Interviewer: The target is a gibberellin regulated protein from Pentapetalae: MAVVELSIAGGEGSVPIAECPSACSVRCSATHHRGQCMDVCIDCCGKCLCVPSGTIGHKDECPCYRDMKTKEGLPKCP

The starting binder is a nanobody, numbered sequentially along its chain: EVQLQASGGGLVQAGGSLRLSCAASRSISSLFLMGWYRQAPGKQRELVASISVYDNTEYPDSVKGRFAISRDNAENTVYLQMNSLKPEDTAVYYCNTMTRTGQEFWGQGTQVTVSS

In silico complex, binder last:
Amino acid sequence: MAVVELSIAGGEGSVPIAECPSACSVRCSATHHRGQCMDVCIDCCGKCLCVPSGTIGHKDECPCYRDMKTKEGLPKCP
Amino acid sequence: EVQLQASGGGLVQAGGSLRLSCAASRSISSLFLMGWYRQAPGKQRELVASISVYDNTEYPDSVKGRFAISRDNAENTVYLQMNSLKPEDTAVYYCNTMTRTGQEFWGQGTQVTVSS
């Protein structure tokens, strides 16, 4: 089934905005702090239209997501 | 639970304009995606416009350049400005919203009728 091909690794704009909650649900499925992870992931996905594959790493798939920083200059997106 | 109240429909001549309103029961700045859909008799419901909390908008080609979605966080309301209306725009228009967890909520429909 190719329904999610646009929502997997493939760069900026690969995730339609309506799919951000489900893509982030996958990204955040392995953390003890899912609520915090989901809040930040959805914000990042809404801005970048991209979520890295898997539950950790692979941020080079989504340069916007990878490079987004907090106001303190720290990496923002999980 | 989000309650949505759609209004502003009516009868208009072709070439005319209407503005639809969708008032939400909670702050629209806490919602992720809001949109307008329409359904004409005998057809499937289709997306007409959407706007995210980040102001990303989306329109199908059939209305692009004629319709504009906007939001007013202070009034807790999303608007659909419909210009250059055509008889094929005749439909029941529904507003909806999606929360950050992907839950969807729908308003009641408002009838838009475009006479030739």

Where do they meet?

Designer: On the target's helices, at a nonpolar patch of Ile17, Ala18, Pro21 and Ile42 and around Asp39, Asp43, Gly46 and Lys47. All structures and binding effects here are computed, not measured. Each step mutates the parent, meaning the best binder so far.

Interviewer: Start with Leu33Ala/Tyr54Gly/Met98Leu/Gly102Met. Leu33 contacts target Ile17 and Ala18, Tyr54 hydrogen-bonds to target Asp43, Met98 meets target Ala18 and Pro21, and Gly102 grazes that proline. Is predicted binding up, down or flat?

Designer: Down, with no reliable pose. Shrinking positions 33 and 54 probably sacrifices packing.

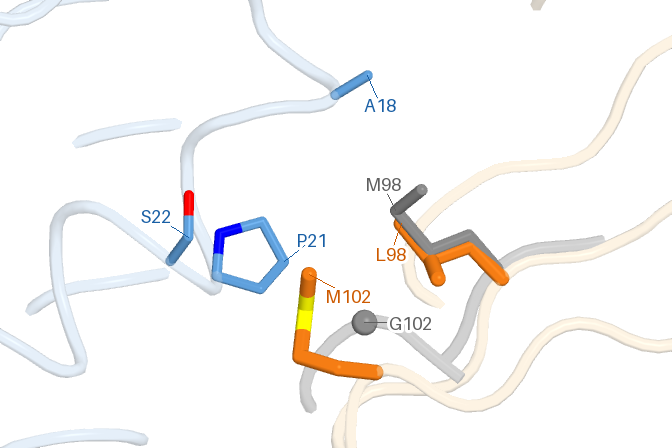
Gly102Met and Met98Leu near target Ala18 and Pro21, with old side chains gray, new ones orange and target residues blue. Here and below, any dashes link polar atoms that lie close in one sampled model; the text counts only contacts that most of the models share.

Interviewer: In Phe32Glu/Leu33Phe/Asn56Asp/Arg100Leu, the first three original residues touch target Ile17, and Arg100 bonds to target Asp39's backbone. A colleague expects weaker binding. Do you?

Designer: Yes, it is predicted weaker, without a clear pose. Putting charge against the nonpolar patch and removing Arg100's polar group may both cost.

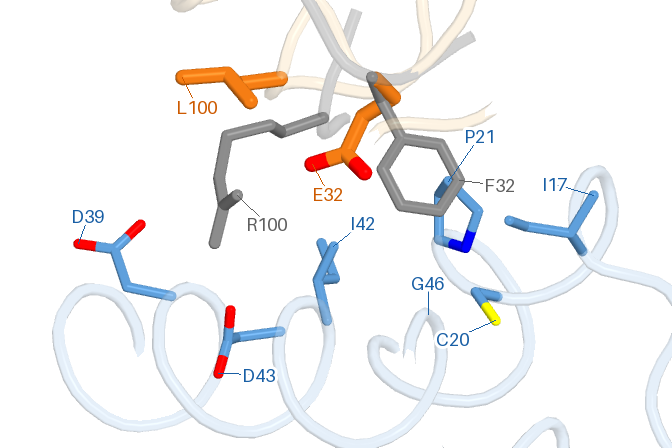
Phe32Glu and Arg100Leu near target Ile17, Asp39 and Ile42.

Interviewer: Ser52 touches target Ile17, while Tyr54 lies along target Asp43, Gly46 and Lys47. Rate Ser52Asn/Tyr54Phe: helps, hurts or neutral?

Designer: It helps in the model and becomes the parent. Phe54 keeps the packing without the hydrogen bond. Asn52 and Asn56 now bond to target Gly46's backbone, Asn56 reaches target Leu49, and Arg100 forms a salt bridge with target Asp43. Losing the hydroxyl may free that aspartate.

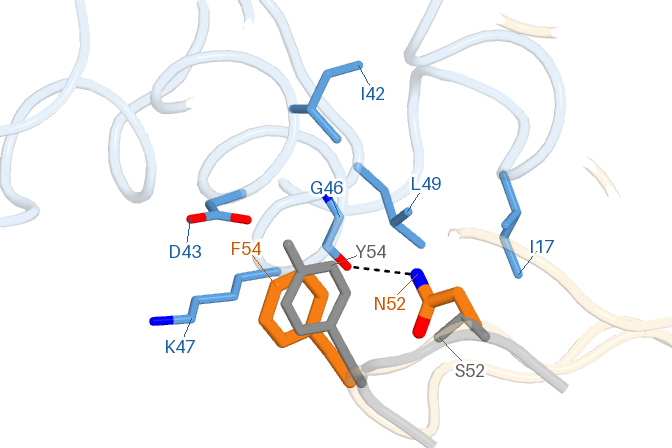
Tyr54Phe and Ser52Asn near target Asp43 and Gly46.

Interviewer: Classify Leu33Asn/Gly102Pro, where Leu33 rests on target Ile17 and Ala18 and Gly102 skims target Pro21.

Designer: Predicted binding is greatly decreased, and the pose is uncertain. An amide likely suits that nonpolar patch poorly, and proline may constrain CDR3.

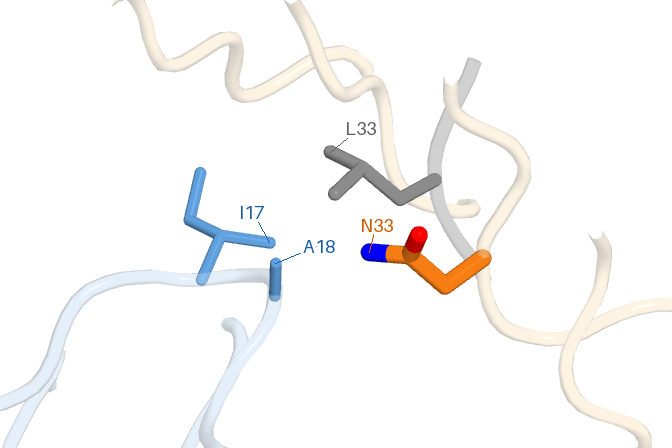
Leu33Asn near target Ile17 and Ala18.

Interviewer: Leu33Met/Asn56Val changes the same leucine, plus the asparagine touching target Gly46 and Leu49. Is it predicted to be the better binder?

Designer: Yes, and it is carried forward. Met33 keeps both contacts, while Val56 gives up the hydrogen bond but stays against target Leu49. A nonpolar partner may suit that leucine, though either mutation could be responsible.

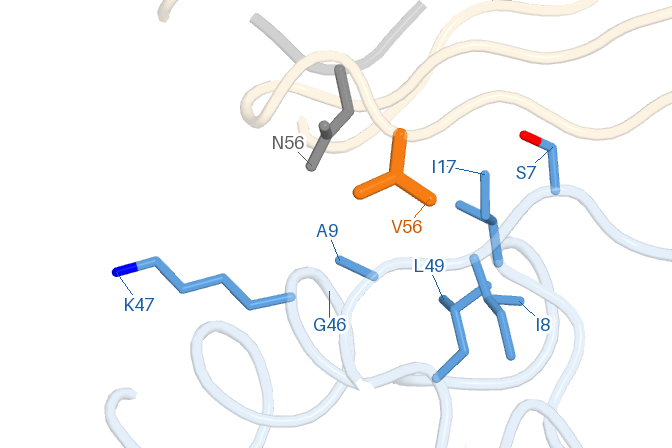
Asn56Val near target Gly46 and Leu49.

Interviewer: Glu58 touches target Pro16 and bonds to target Ile17's backbone, and Arg100 engages target Asp39, Ile42 and Asp43. Does Glu58Gln/Arg100Lys disrupt association?

Designer: No, modelled association improves, giving a new parent. Gln58 adds a bond to target Val15's backbone and contact with target Leu49, plausibly helped by an amide's ability to donate as well as accept hydrogen bonds. Lys100 forms salt bridges with both aspartates.

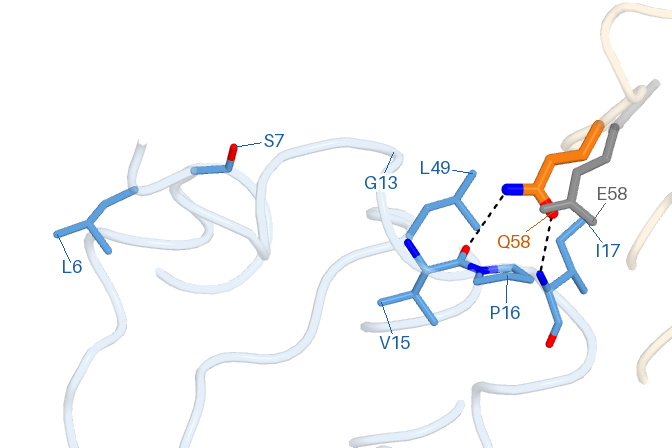
Glu58Gln near target Val15, Ile17 and Leu49.

Interviewer: Take Phe54Trp/Gln58Phe/Thr101Val/Gly102Arg. Phe54 lies on the target helix, Gln58 holds those backbone bonds, and the other two brush target Pro21. Up, down or flat?

Designer: Far down in the prediction, with no dependable pose. Phenylalanine's side chain cannot hydrogen-bond as glutamine's does, and tryptophan may be too bulky.

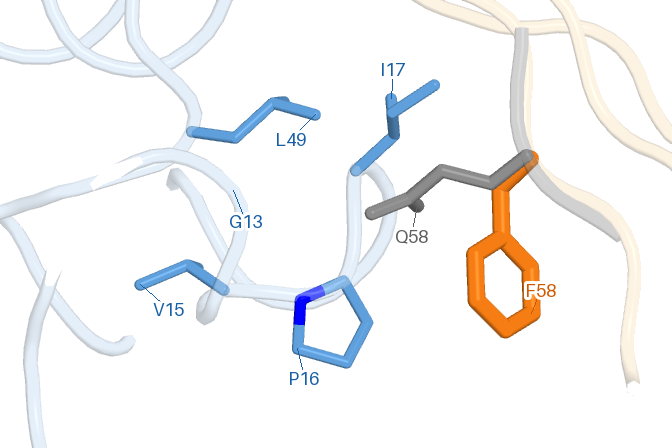
Gln58Phe near target Val15, Pro16 and Ile17.

Interviewer: Next is Phe32Leu/Ser50Thr/Asn52Ser/Phe54Leu. Phe32 contacts target Ile17, Cys20, Ile42 and Gly46, Ser50 grazes that Ile17, and Asn52 and Phe54 both meet that Gly46. Is my colleague right to expect weaker binding?

Designer: Yes, far weaker in the model, which settles on no pose. Losing two rings and Asn52's amide probably loosens the central contacts.

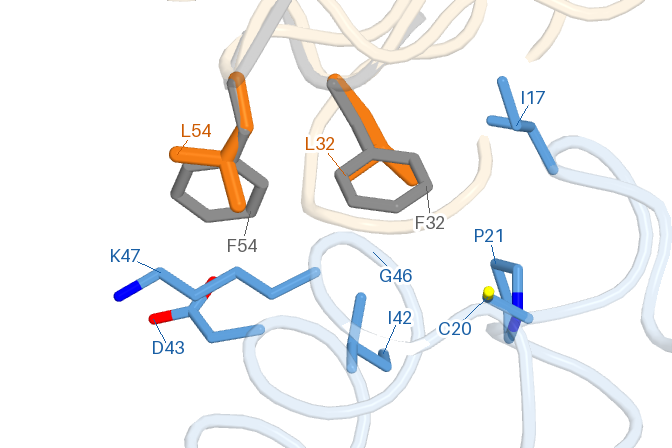
Phe32Leu and Phe54Leu near target Ile17, Ile42 and Gly46.

Interviewer: Lys100 bridges target Asp39 and Asp43, and Gly102 hardly reaches target Pro21. Does Lys100Asn/Gly102Tyr help or hurt?

Designer: It is predicted to hurt badly, leaving the placement unclear. Short, neutral asparagine cannot form salt bridges, though the tyrosine might also interfere.

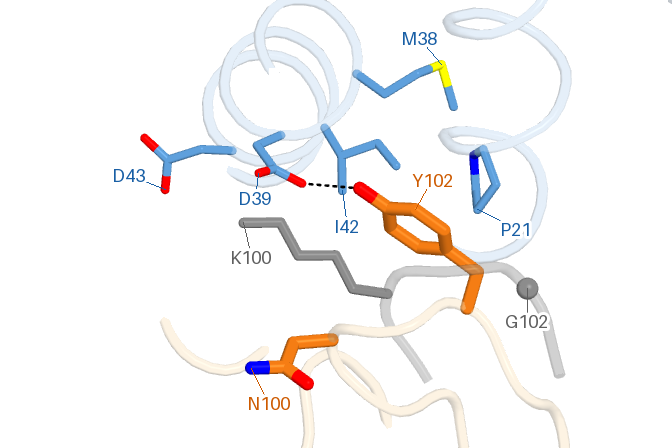
Lys100Asn and Gly102Tyr near target Pro21, Asp39 and Asp43.

Interviewer: Met33 covers target Ile17 and Ala18, and Phe54 lies against target Asp43, Gly46 and Lys47. How would you classify Met33Ala/Phe54Tyr?

Designer: Computed binding is decreased. Ala33 only skims target Ile17. Tyr54 bonds to target Asp43 again, and Lys100's bridge to it disappears. That suggests competition for the aspartate, but lost packing could also explain the drop.

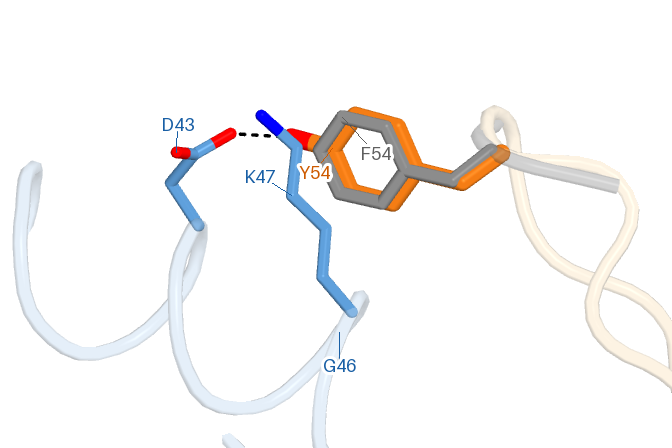
Phe54Tyr near target Asp43, Gly46 and Lys47.

Interviewer: Consider Ser50Ile/Asn52Gly/Met98Phe/Gly102Met. Ser50 is marginal, Asn52 bonds to target Gly46, Met98 sits on target Ala18 and Pro21, and Gly102 is near that proline. Is it predicted better?

Designer: No, much worse, and no pose is trustworthy. Glycine removes Asn52's bonding group, while three larger side chains may crowd the interface.

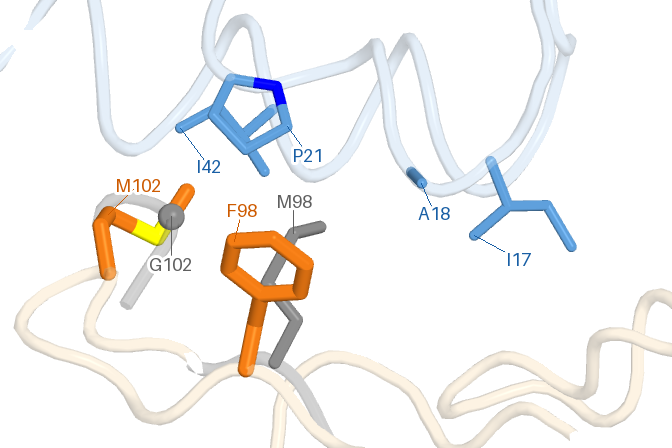
Met98Phe and Gly102Met near target Ala18 and Pro21.

Interviewer: In Met34Leu/Ile51Lys/Thr57Ile/Thr101Arg, Met34 and Thr57 have no lasting target contact, while Ile51 brushes target Ile17 and Thr101 target Pro21. Is association disrupted?

Designer: No, it is predicted to strengthen, and all four are kept. Arg101 reaches target Gly35's backbone with a hydrogen bond. The others gain no contacts, so the long arginine is a plausible but unproven cause.

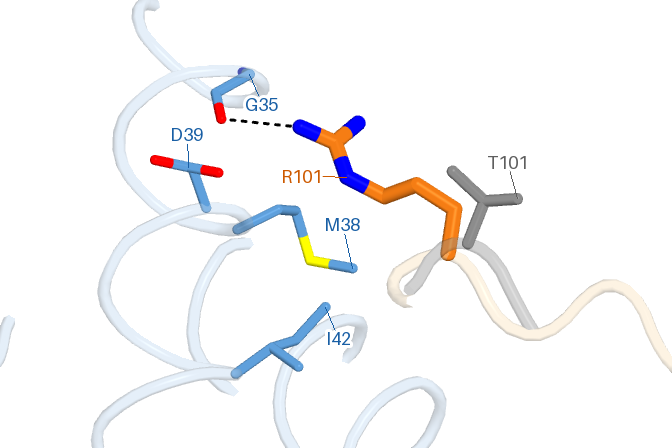
Thr101Arg near target Gly35, Met38 and Asp39.

Interviewer: Val56 touches target Leu49, and Lys100 pairs with both target aspartates. Up, down or flat for Val56Glu/Lys100Tyr?

Designer: Sharply down in the model, without a credible pose. Placing charge beside a leucine and removing it beside the aspartates probably mismatches both spots.

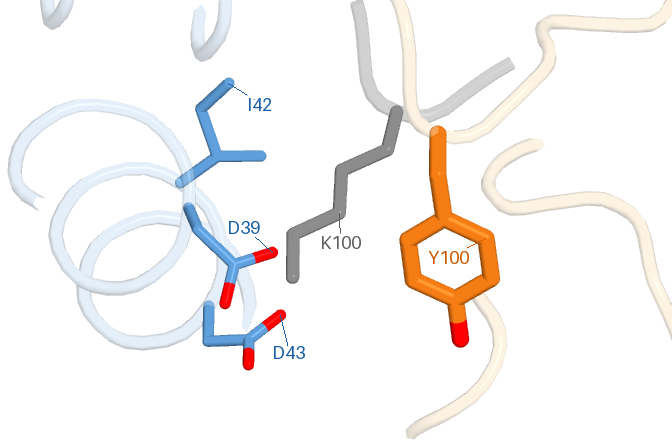
Lys100Tyr near target Asp39, Ile42 and Asp43.

Interviewer: Ser50Phe/Phe54Leu/Met98Trp/Arg101His replaces the marginal serine, the ring on the target helix, the methionine on target Ala18 and Pro21, and the arginine bonded to target Gly35. My colleague expects a loss. Your opinion?

Designer: The prediction agrees: a large loss, with no firm pose. Rings at 50 and 98 may not fit, and histidine lacks arginine's reach.

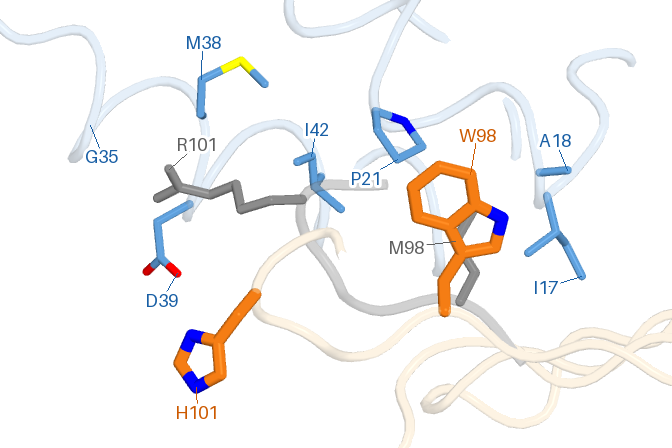
Met98Trp and Arg101His near target Ala18, Pro21 and Gly35.

Interviewer: Rate Asn52Arg/Phe54Tyr/Gln58Tyr/Lys100Asn. Phe54 packs beside target Asp43, and the other three bond to the target backbone at Gly46, Val15 and Ile17, and Asp39, respectively.

Designer: It hurts modelled binding severely, and the pose is unresolved. Disturbing three polar anchors together is the likely reason.

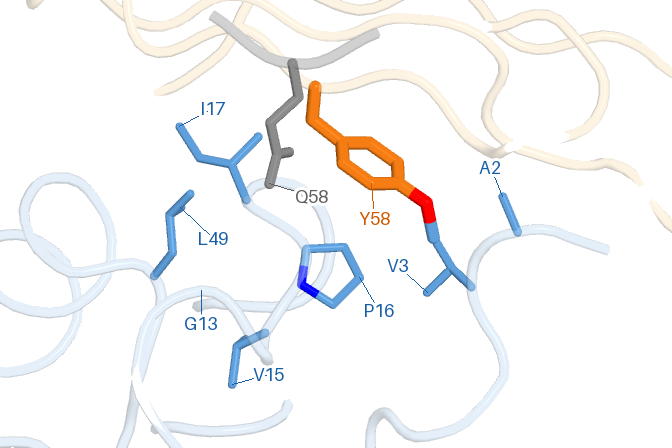
Gln58Tyr near target Val15, Pro16 and Ile17.

Interviewer: Classify Asn52Asp/Phe54Tyr/Val56Ala/Gln58Thr. These CDR2 residues contact target Gly46, Asp43, Leu49 and Val15, respectively.

Designer: Predicted binding is greatly decreased, again with no convincing pose. Aspartate lacks asparagine's hydrogen-bond donor, and the shorter residues at 56 and 58 may fall short of their partners.

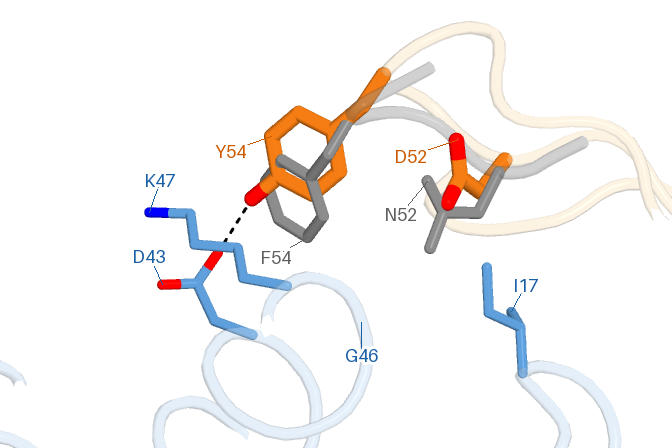
Phe54Tyr and Asn52Asp near target Asp43 and Gly46.

Interviewer: Now Met33Ala/Lys51Ile/Phe54Tyr/Arg101Ser. Met33 packs against target Ile17, which Lys51 grazes, Phe54 meets target Asp43, and Arg101 bonds to target Gly35. Is it predicted better?

Designer: No, worse. Tyr54 bonds to target Asp43 and Ile51 stays marginal, but Ala33 loses most of its packing and Ser101 only brushes target Pro21. Those losses probably outweigh the added bond.

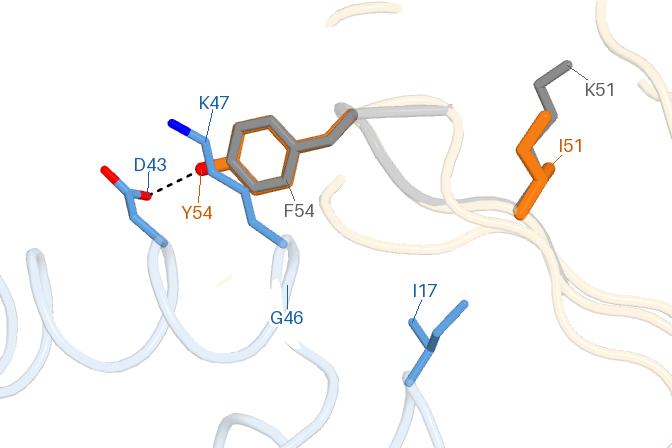
Phe54Tyr and Lys51Ile near target Ile17 and Asp43.

Interviewer: Which design is best overall?

Designer: The parent made by Met34Leu/Ile51Lys/Thr57Ile/Thr101Arg, which also carries Leu33Met, Ser52Asn, Tyr54Phe, Asn56Val, Glu58Gln and Arg100Lys. It is predicted to bind far better than the start, with a confident interface. Its sequence is: EVQLQASGGGLVQAGGSLRLSCAASRSISSLFMLGWYRQAPGKQRELVASKNVFDVIQYPDSVKGRFAISRDNAENTVYLQMNSLKPEDTAVYYCNTMTKRGQEFWGQGTQVTVSS

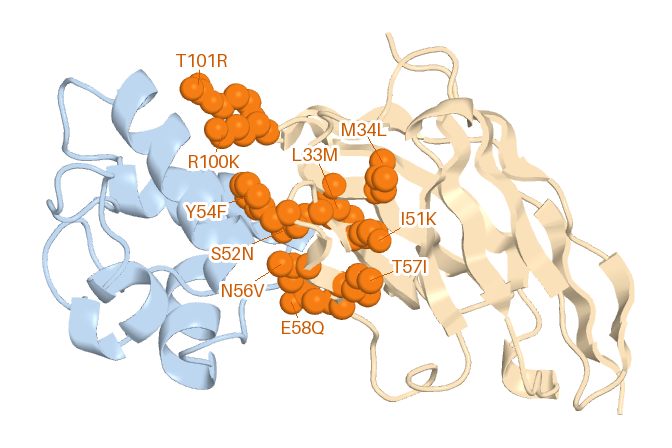
The final complex, target pale blue and binder pale orange, with side chains that differ from the start as orange spheres.

Interviewer: What does this target want from a binder?

Designer: The predictions favor nonpolar cover from binder Phe32, Met33 and Met98 over the patch around target Ile17, Ala18 and Pro21, with Phe54 along the target helix and Val56 against target Leu49. They favor amides at binder positions 52 and 58 for backbone hydrogen bonds, lysine at 100 for target Asp39 and Asp43, and arginine at 101 to reach target Gly35.

Mutations always come in groups here, so individual preferences are inferences. With that caution, the predictions argue against small or polar residues at binder position 33, replacing the phenylalanines at 32 and 54, added bulk at 50, 98 or 102, acids at 52 or 56, and losing the positive charge at 100.